Target, the DjlA N-terminal domain-containing co-chaperone protein from bacteria: MAFKLTLEEALKEALQDDHKVSKYEAKVIRELIMADGKVSEQEKAFLEKALHSNHFDDEAFELLSGVLLRSHLKD

Starting antibody Fv, heavy and light variable domains: VH: EVQLVQSGAEVKKPGASVKVSCKASGYSITYTILYWVRQAPGQGLEWIGEILVVLGKTNFNEKFKSRATLTVDTSTSTAYLELSSLRSEDTAVYYCARGQGLSYWGQGTLVTVSS VL: DIQMTQSPSSLSASVGDRVTITCKASQNINNYLAWFQQKPGKAPKGLIYSASNLESGVPSRFSGSGSGTDFTLTISSLQPEDFATYYCQQSGSLTLTFGQGTKVEIK

Predicted complex (target, then binder):
Amino acid sequence: MAFKLTLEEALKEALQDDHKVSKYEAKVIRELIMADGKVSEQEKAFLEKALHSNHFDDEAFELLSGVLLRSHLKD
Amino acid sequence: EVQLVQSGAEVKKPGASVKVSCKASGYSITYTILYWVRQAPGQGLEWIGEILVVLGKTNFNEKFKSRATLTVDTSTSTAYLELSSLRSEDTAVYYCARGQGLSYWGQGTLVTVSS
Amino acid sequence: DIQMTQSPSSLSASVGDRVTITCKASQNINNYLAWFQQKPGKAPKGLIYSASNLESGVPSRFSGSGSGTDFTLTISSLQPEDFATYYCQQSGSLTLTFGQGTKVEIK
Repeated sequence: MAFKLTLEEALKEALQDDHKVSKYEAKVIRELIMADGKVSEQEKAFLEKALHSNHFDDEAFELLSGVLLRSHLKD
Repeated sequence: EVQLVQSGAEVKKPGASVKVSCKASGYSITYTILYWVRQAPGQGLEWIGEILVVLGKTNFNEKFKSRATLTVDTSTSTAYLELSSLRSEDTAVYYCARGQGLSYWGQGTLVTVSS
Repeated sequence: DIQMTQSPSSLSASVGDRVTITCKASQNINNYLAWFQQKPGKAPKGLIYSASNLESGVPSRFSGSGSGTDFTLTISSLQPEDFATYYCQQSGSLTLTFGQGTKVEIK
């Protein structure tokens, strides 16, 4: 819950200027998700929805979708 | 120079299946969502479904869910839409598109379903 | 299931006119709204993402506004190359929905 609220705030901040997540902002979001070295089911669901609904540059999308790929391989 | 190049036009009979290919170049097909959209002659755009390639996870328009299959072969950078049990109302141009907001579109594939 | 309704379905205008197209969502979609242009025989082209942001290479005469359920695409000074059909599209849910389109004809 608290982590999800922080992540939603980070995504909002990333989208404020041009409504597009840059590679730089994607790195920040990745660090928030990976803070304890694990990706929760809530974080996976949040990230899947975020990747579906929001605009990312190509590198940002690659960075964050890579988090999903790696988390599935380790589950 | 991101490109999506689709397979050529097809003519099918009712009840058959069609498989449309969409080959990506200019970046890795793995790190994207690929969308499939169709447009019947003189009509608007209709979303068929999408695939989040890294997971193979699909979402479909319910209208197509029972008849549509989306796959990706990452070794050839090629996505596929297969639509089965074709009817005349499936006559349309079928597009693949990639990226958030459907930024890049293939050239379209005309599928004609006629007796 | 989110329906998108565009108005008008078609319009005719002269070069230089200000053209406004509206799109209404059946539910709140925040700013998850895109606009596309399609010319006959061509694939659609993205114009606006996230309700108000221009896609790269799109002329500044195009602008988008709105949030929630009511959205507007404006062409401030219509040009001959703007003859096309315009579609809105929502991504506020896991399903995508297009408006029915607005055909813009140049007099």

The site spans target residues Glu48 to His72, two helical stretches joined by a loop at Asn54 to Phe56, plus a second loop at Asp18 to Lys20. In the starting design, the heavy chain covered Phe61 and its helix and formed salt bridges with Glu48 and Asp58. The light chain faced Asp18 to Lys20, and both chains met the stretch from His52 to His55. Numbering runs sequentially along each chain and follows no antibody scheme. Binding was never measured, and every structure and outcome here is a computed prediction.

The first design combined heavy-chain Val54Met and Gln100Ile, and it ranked worse than the start. Val54 had rested on target Ser65, while Gln100 had lain against target Asn54, His55, Phe56 and Phe61, its backbone hydrogen-bonded to His55. The variant could not be placed reliably on the target, so the loss cannot be traced to either mutation.

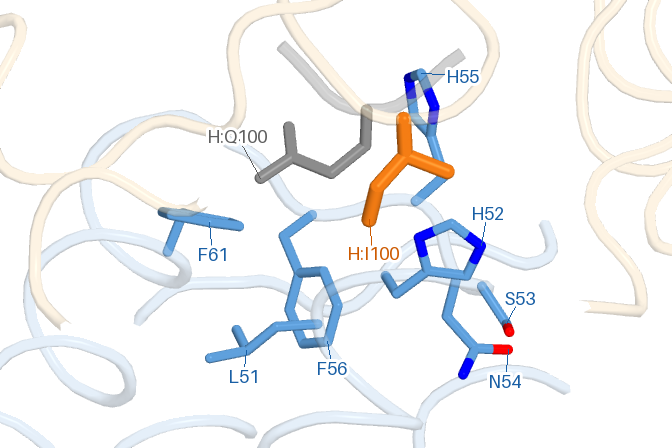
Heavy-chain Gln100Ile laid onto the earlier pose near target Asn54, His55, Phe56 and Phe61, with the old side chain gray, the new one orange and the target blue. The close-ups each come from a single predicted structure, whose polar contacts are dashed; a bond that most other predictions lack is treated as absent in the text.

Heavy-chain Leu55Pro, in CDR-H2, also came out behind. The leucine had packed against target Glu48, Leu68 and His72, and with proline the prediction settled on no dependable arrangement. Proline has less reach and restricts the backbone, either of which could have unseated this loop.

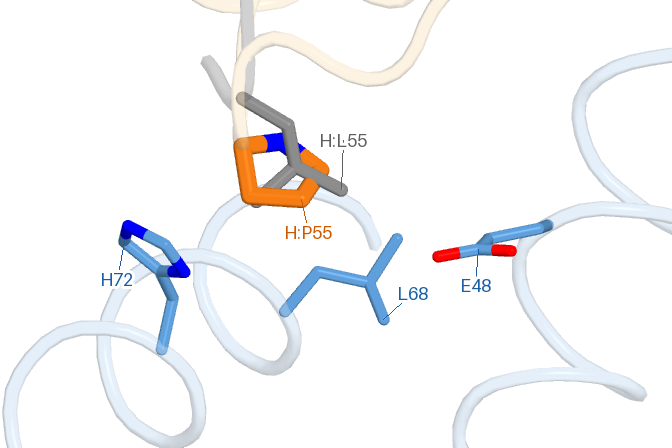
Heavy-chain Leu55Pro beside target Glu48, Leu68 and His72.

Heavy-chain Gly99Leu, in CDR-H3, ranked better and became the current lead. The glycine had made no lasting contact, whereas the leucine's backbone hydrogen-bonded to target His55. Next door, heavy-chain Gln100 gave up its packing on target Asn54 and Phe56 but gained a backbone-to-backbone hydrogen bond with Phe56. Heavy-chain Ile33 also reached target Leu51. Since the new bonds came from the backbone, replacing flexible glycine probably helped by shaping the loop.

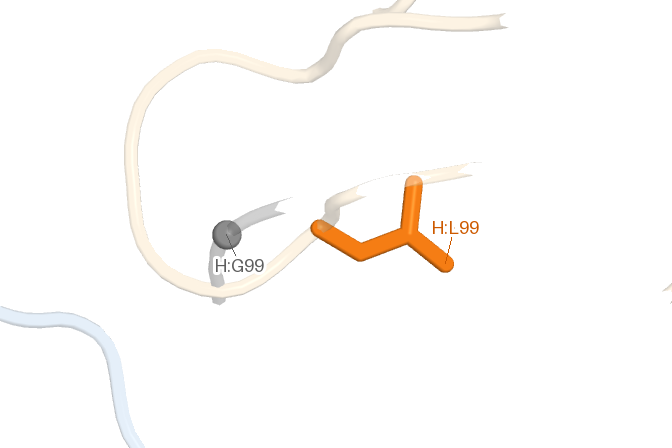
Heavy-chain Gly99Leu, with no target residue close enough to be drawn.

With heavy-chain Leu55Ile added, the design came out ahead in the prediction and took over as the current lead. Isoleucine kept the same three target partners, Glu48, Leu68 and His72, and light-chain Ser50 gained a hydrogen bond to the backbone of target His19. Isoleucine is hydrophobic like leucine but branches closer to the backbone. It may fit this patch more snugly, though the unchanged partners leave that uncertain.

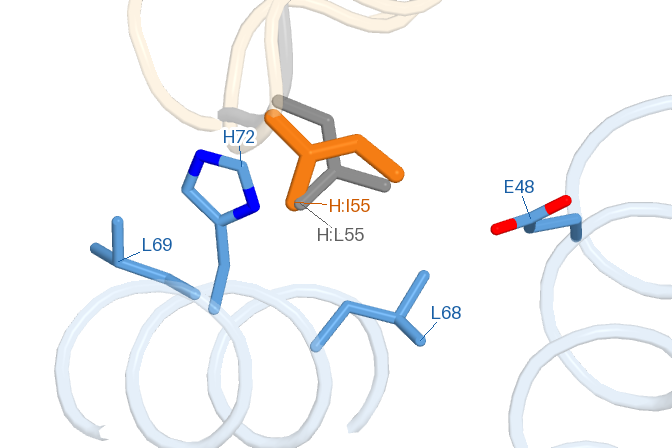
Heavy-chain Leu55Ile among target Glu48, Leu68, Leu69 and His72.

Heavy-chain Gly101Val ranked worse than the current lead. The glycine had only grazed target His55 and Phe56. Valine packed against Phe56, but the backbone hydrogen bond between that residue and heavy-chain Gln100 disappeared. A branched side chain here seems to have bought extra contact at the expense of the loop's alignment.

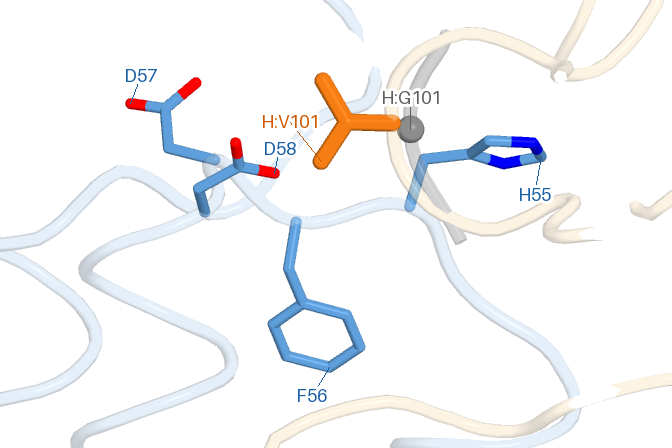
Heavy-chain Gly101Val near target His55, Phe56, Asp57 and Asp58.

Pairing heavy-chain Ile33Ala with light-chain Ser91Leu put the design behind. Ile33, in CDR-H1, had covered target Leu51, His52 and Phe61, while alanine only brushed Phe61. In CDR-L3, Leu91 kept a backbone hydrogen bond to target Ser53 and packed against it, but lacked the hydroxyl that had bonded to the Ser53 backbone. Heavy-chain Leu99 picked up contact with target His52, yet the heavy chain lost its bond to Phe56 and some packing on Glu48 and Leu69. Lost hydrophobic cover and the missing hydroxyl are both plausible causes, and the pair does not separate them.

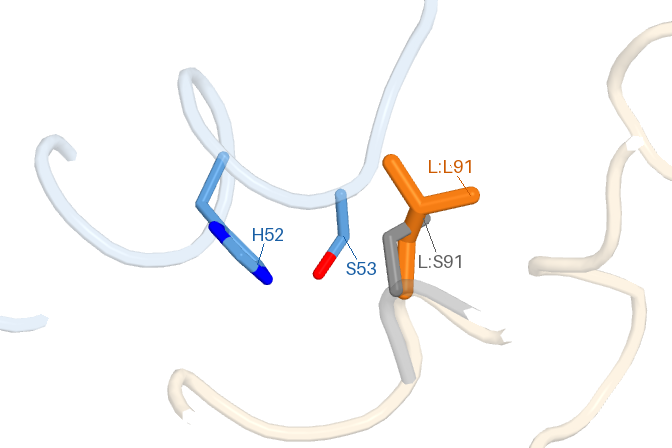
Light-chain Ser91Leu beside target His52 and Ser53.

The design carrying heavy-chain Ile55Arg and light-chain Thr95Ala ranked far worse. Ile55 had sat against target Glu48, Leu68 and His72, and the backbone of Thr95 had bonded to target His52. No trustworthy complex emerged for the variant. Arginine might look like a partner for Glu48, but its long, charged side chain may suit the surface around Leu68 poorly. The light-chain mutation could also have contributed.

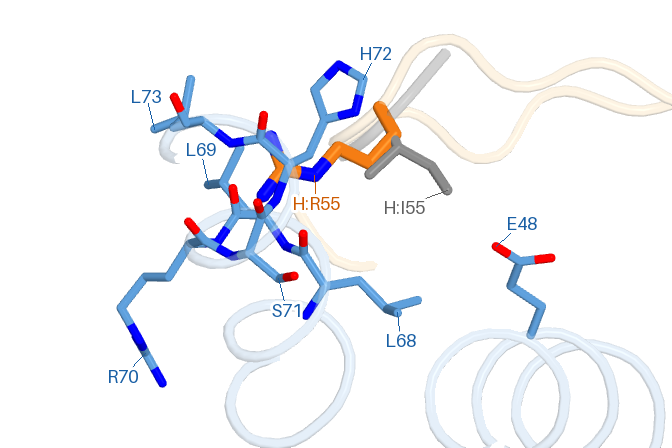
Heavy-chain Ile55Arg laid onto the earlier pose near target Glu48, Leu68, Leu69 and His72.

Heavy-chain Gly101Ile came out behind in the prediction. Where glycine had scarcely met the target, isoleucine packed against Lys20, His55, Phe56 and Asp57 and made its own backbone bond with Phe56. Heavy-chain Gln100 gained a hydrogen bond to target Asp58 but again lost the one to Phe56. Light-chain Tyr32 and Tyr49 also lost their bonds to target Asn54 and Asp18, respectively. As with valine, added bulk apparently displaced interactions worth more than those it created.

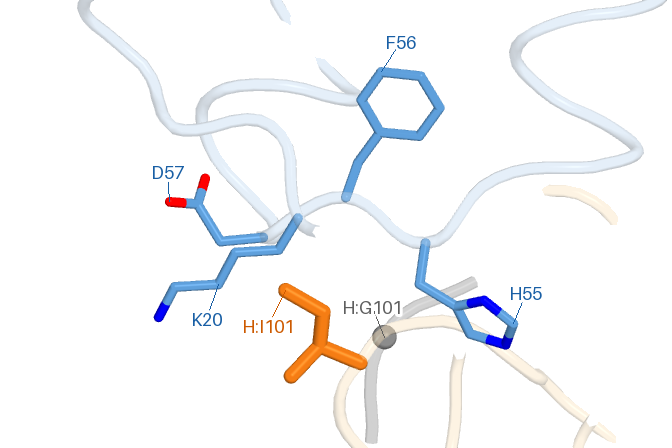
Heavy-chain Gly101Ile among target Lys20, His55, Phe56 and Asp57.

Heavy-chain Thr32Ser and Gln100His together ranked better, and both were carried forward in the current lead. Serine, like threonine, lay at the fringe of target Phe61. Histidine kept the glutamine's backbone bond with target Phe56 and its packing on Phe61. A flat imidazole ring may sit well against phenylalanine, but the contacts did not change enough to explain the gain, and neither mutation can take the credit alone.

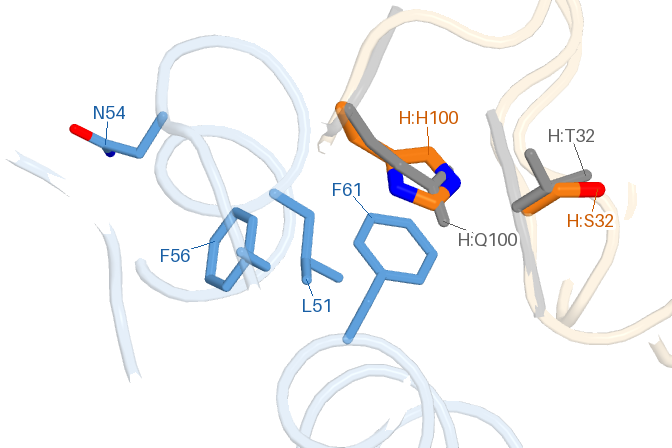
Heavy-chain Gln100His and Thr32Ser with target Leu51, Asn54, Phe56 and Phe61.

Light-chain Asn53Ser, in CDR-L2, ranked about level with the current lead and was not kept. Serine preserved the hydrogen bond to the backbone of target Asp18 and replaced packing on target His19 with a hydrogen bond. Meanwhile, light-chain Asn31 lost its own bond to His19, so one polar partner appears simply to have stood in for another.

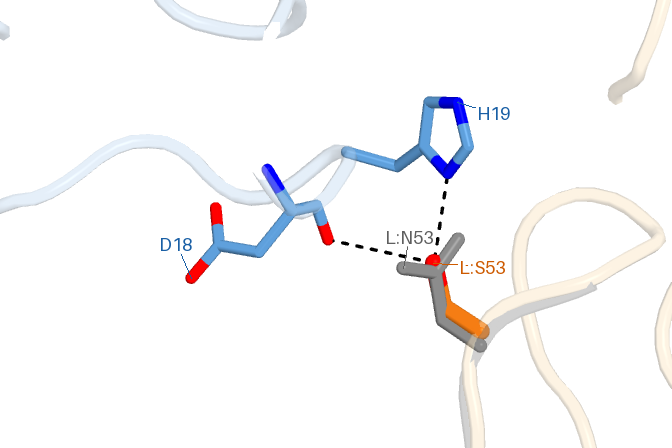
Light-chain Asn53Ser beside target Asp18 and His19.

Heavy-chain His100Gly came out far behind. The backbone bond with target Phe56 survived, but the packing on target Phe61 went with the side chain. Heavy-chain Tyr31, Ile55 and Leu99 also lost contacts with target Leu69, Glu48 and His55, respectively. The backbone bond was evidently not enough, and the side chain probably helps seat the whole heavy chain.

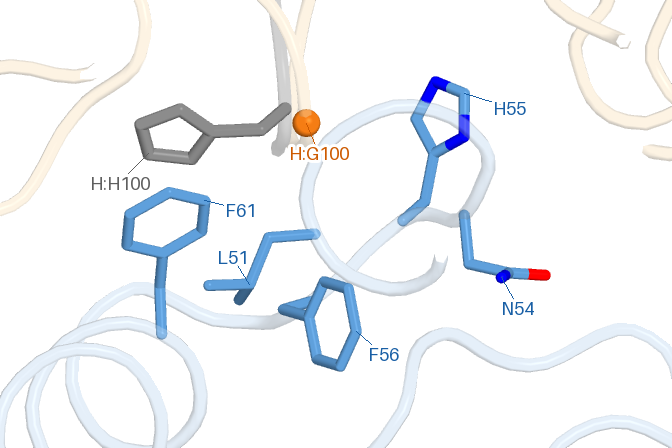
Heavy-chain His100Gly near target Leu51, Asn54, His55, Phe56 and Phe61.

Light-chain Gly92Gln, in CDR-L3, left the ranking essentially unchanged and was set aside. Glycine had skimmed target Ser53, whereas glutamine bonded through its backbone to target Lys49. The position had room for a larger residue, but the extra hydrogen bond brought no clear benefit.

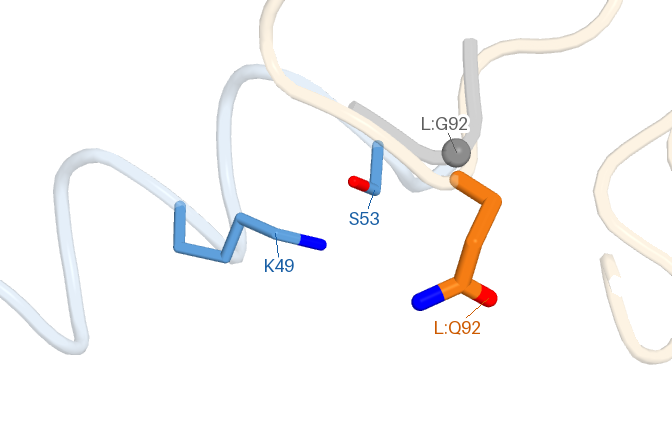
Light-chain Gly92Gln near target Lys49 and Ser53.

Light-chain Asn30Asp, in CDR-L1, also came out about even, so the current lead stood. Neither residue held a steady contact with the target, which probably explains why the added negative charge mattered so little.

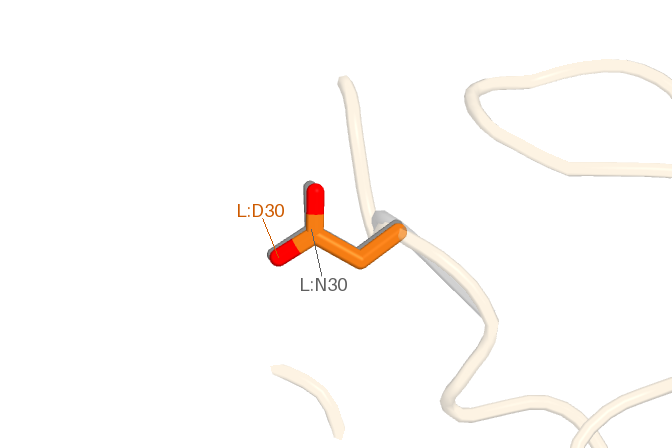
Light-chain Asn30Asp, with no target residue within drawing distance.

Combining light-chain Tyr32Leu and Asn53Ser made no appreciable difference, and neither was retained. Tyr32 had packed against target Ser53 and Asn54 and hydrogen-bonded to Asn54, while leucine kept only the Ser53 contact. The new light-chain serine again bonded to target Asp18 and His19, and light-chain Asn31 again lost His19. Because Asn53Ser was neutral alone, the tyrosine's hold on Asn54 appears dispensable.

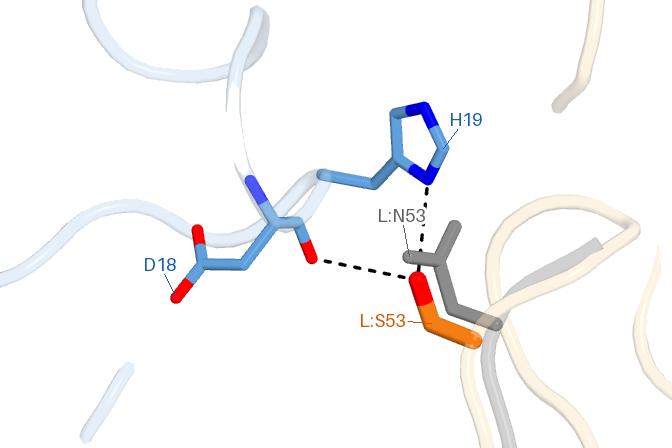
Light-chain Asn53Ser with target Asp18 and His19, in the design that also carried light-chain Tyr32Leu.

Heavy-chain Ser28Asn with light-chain Asn53Ser ranked on a par with the current lead and was not adopted. Heavy-chain position 28 made no persistent contact with either residue, and the light-chain serine repeated its exchange with light-chain Asn31 at target His19. Light-chain Tyr49 gained packing on target Lys20, while light-chain Tyr32 lost its bond to target Asn54, another sign that this bond counts for little.

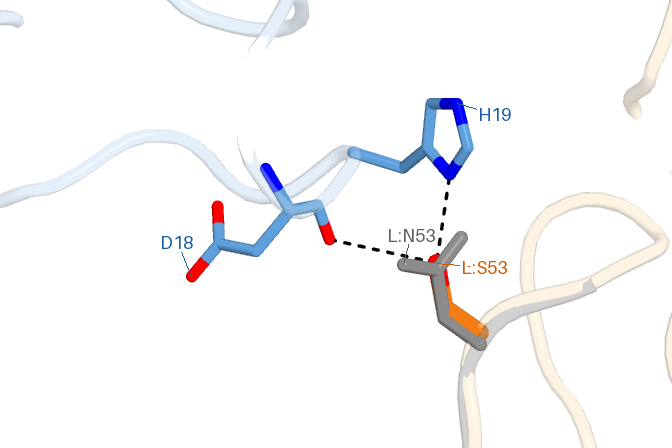
Light-chain Asn53Ser with target Asp18 and His19, in the design that also carried heavy-chain Ser28Asn.

Heavy-chain Leu52Thr, in CDR-H2, ranked far worse. The leucine had only lightly touched target Glu48 and Leu68, and threonine kept a faint contact with Leu68. Heavy-chain Tyr31 also lost its packing on target Leu69. These small changes do not account for so large a drop. The leucine may support the neighbouring loops in a way that a shorter, polar residue cannot.

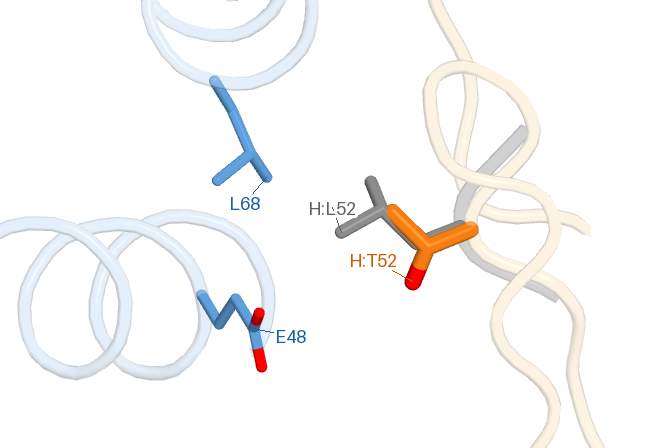
Heavy-chain Leu52Thr near target Glu48 and Leu68.

The best design overall carried four heavy-chain mutations, Thr32Ser, Leu55Ile, Gly99Leu and Gln100His, with the light chain unchanged. It ranked far better than the start, and its predicted interface was moderately confident.

Final sequence: VH: EVQLVQSGAEVKKPGASVKVSCKASGYSITYSILYWVRQAPGQGLEWIGEILVVIGKTNFNEKFKSRATLTVDTSTSTAYLELSSLRSEDTAVYYCARLHGLSYWGQGTLVTVSS VL: DIQMTQSPSSLSASVGDRVTITCKASQNINNYLAWFQQKPGKAPKGLIYSASNLESGVPSRFSGSGSGTDFTLTISSLQPEDFATYYCQQSGSLTLTFGQGTKVEIK

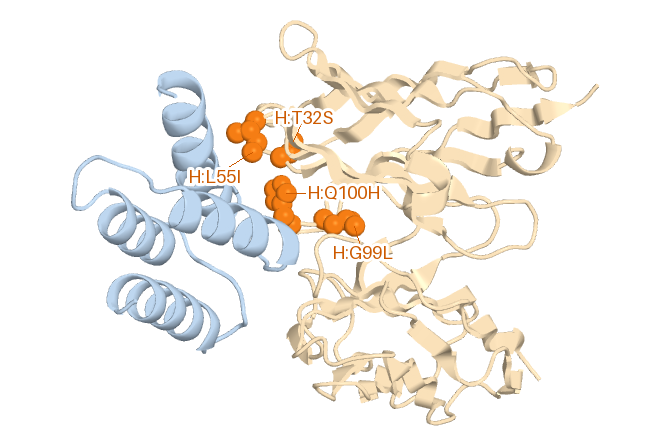
The whole final complex, with the target pale blue, the antibody pale orange and the side chains that differ from the start as orange spheres.

For this target, the predictions favor a heavy chain that covers the hydrophobic surface around Leu51, Phe61, Leu68 and Leu69 while making backbone bonds to His55 and Phe56. In CDR-H3, that means leucine rather than glycine at 99, a side chain such as histidine at 100 to meet target Phe61, and glycine at 101. In CDR-H2, it means leucine at 52 and a branched hydrophobic residue, preferably isoleucine, at 55. Heavy-chain Ile33 also looks worth keeping, although it was changed only in a pair. The salt bridges from heavy-chain Lys57 and Arg98 to target Glu48 and Asp58 remained in the best design, as did the bond from heavy-chain Glu50 to target His52, but none was tested directly.

The light chain supplies mostly polar contacts to target Asp18, His19, His52 and Ser53, and it tolerated the changes at its positions 30, 32, 53 and 92 without gaining from them. In the heavy chain, the predictions argue against branched bulk at 101, glycine at 100, threonine at 52, and proline or possibly arginine at 55. They favor a well-seated CDR-H3 backbone over added contacts that disturb it.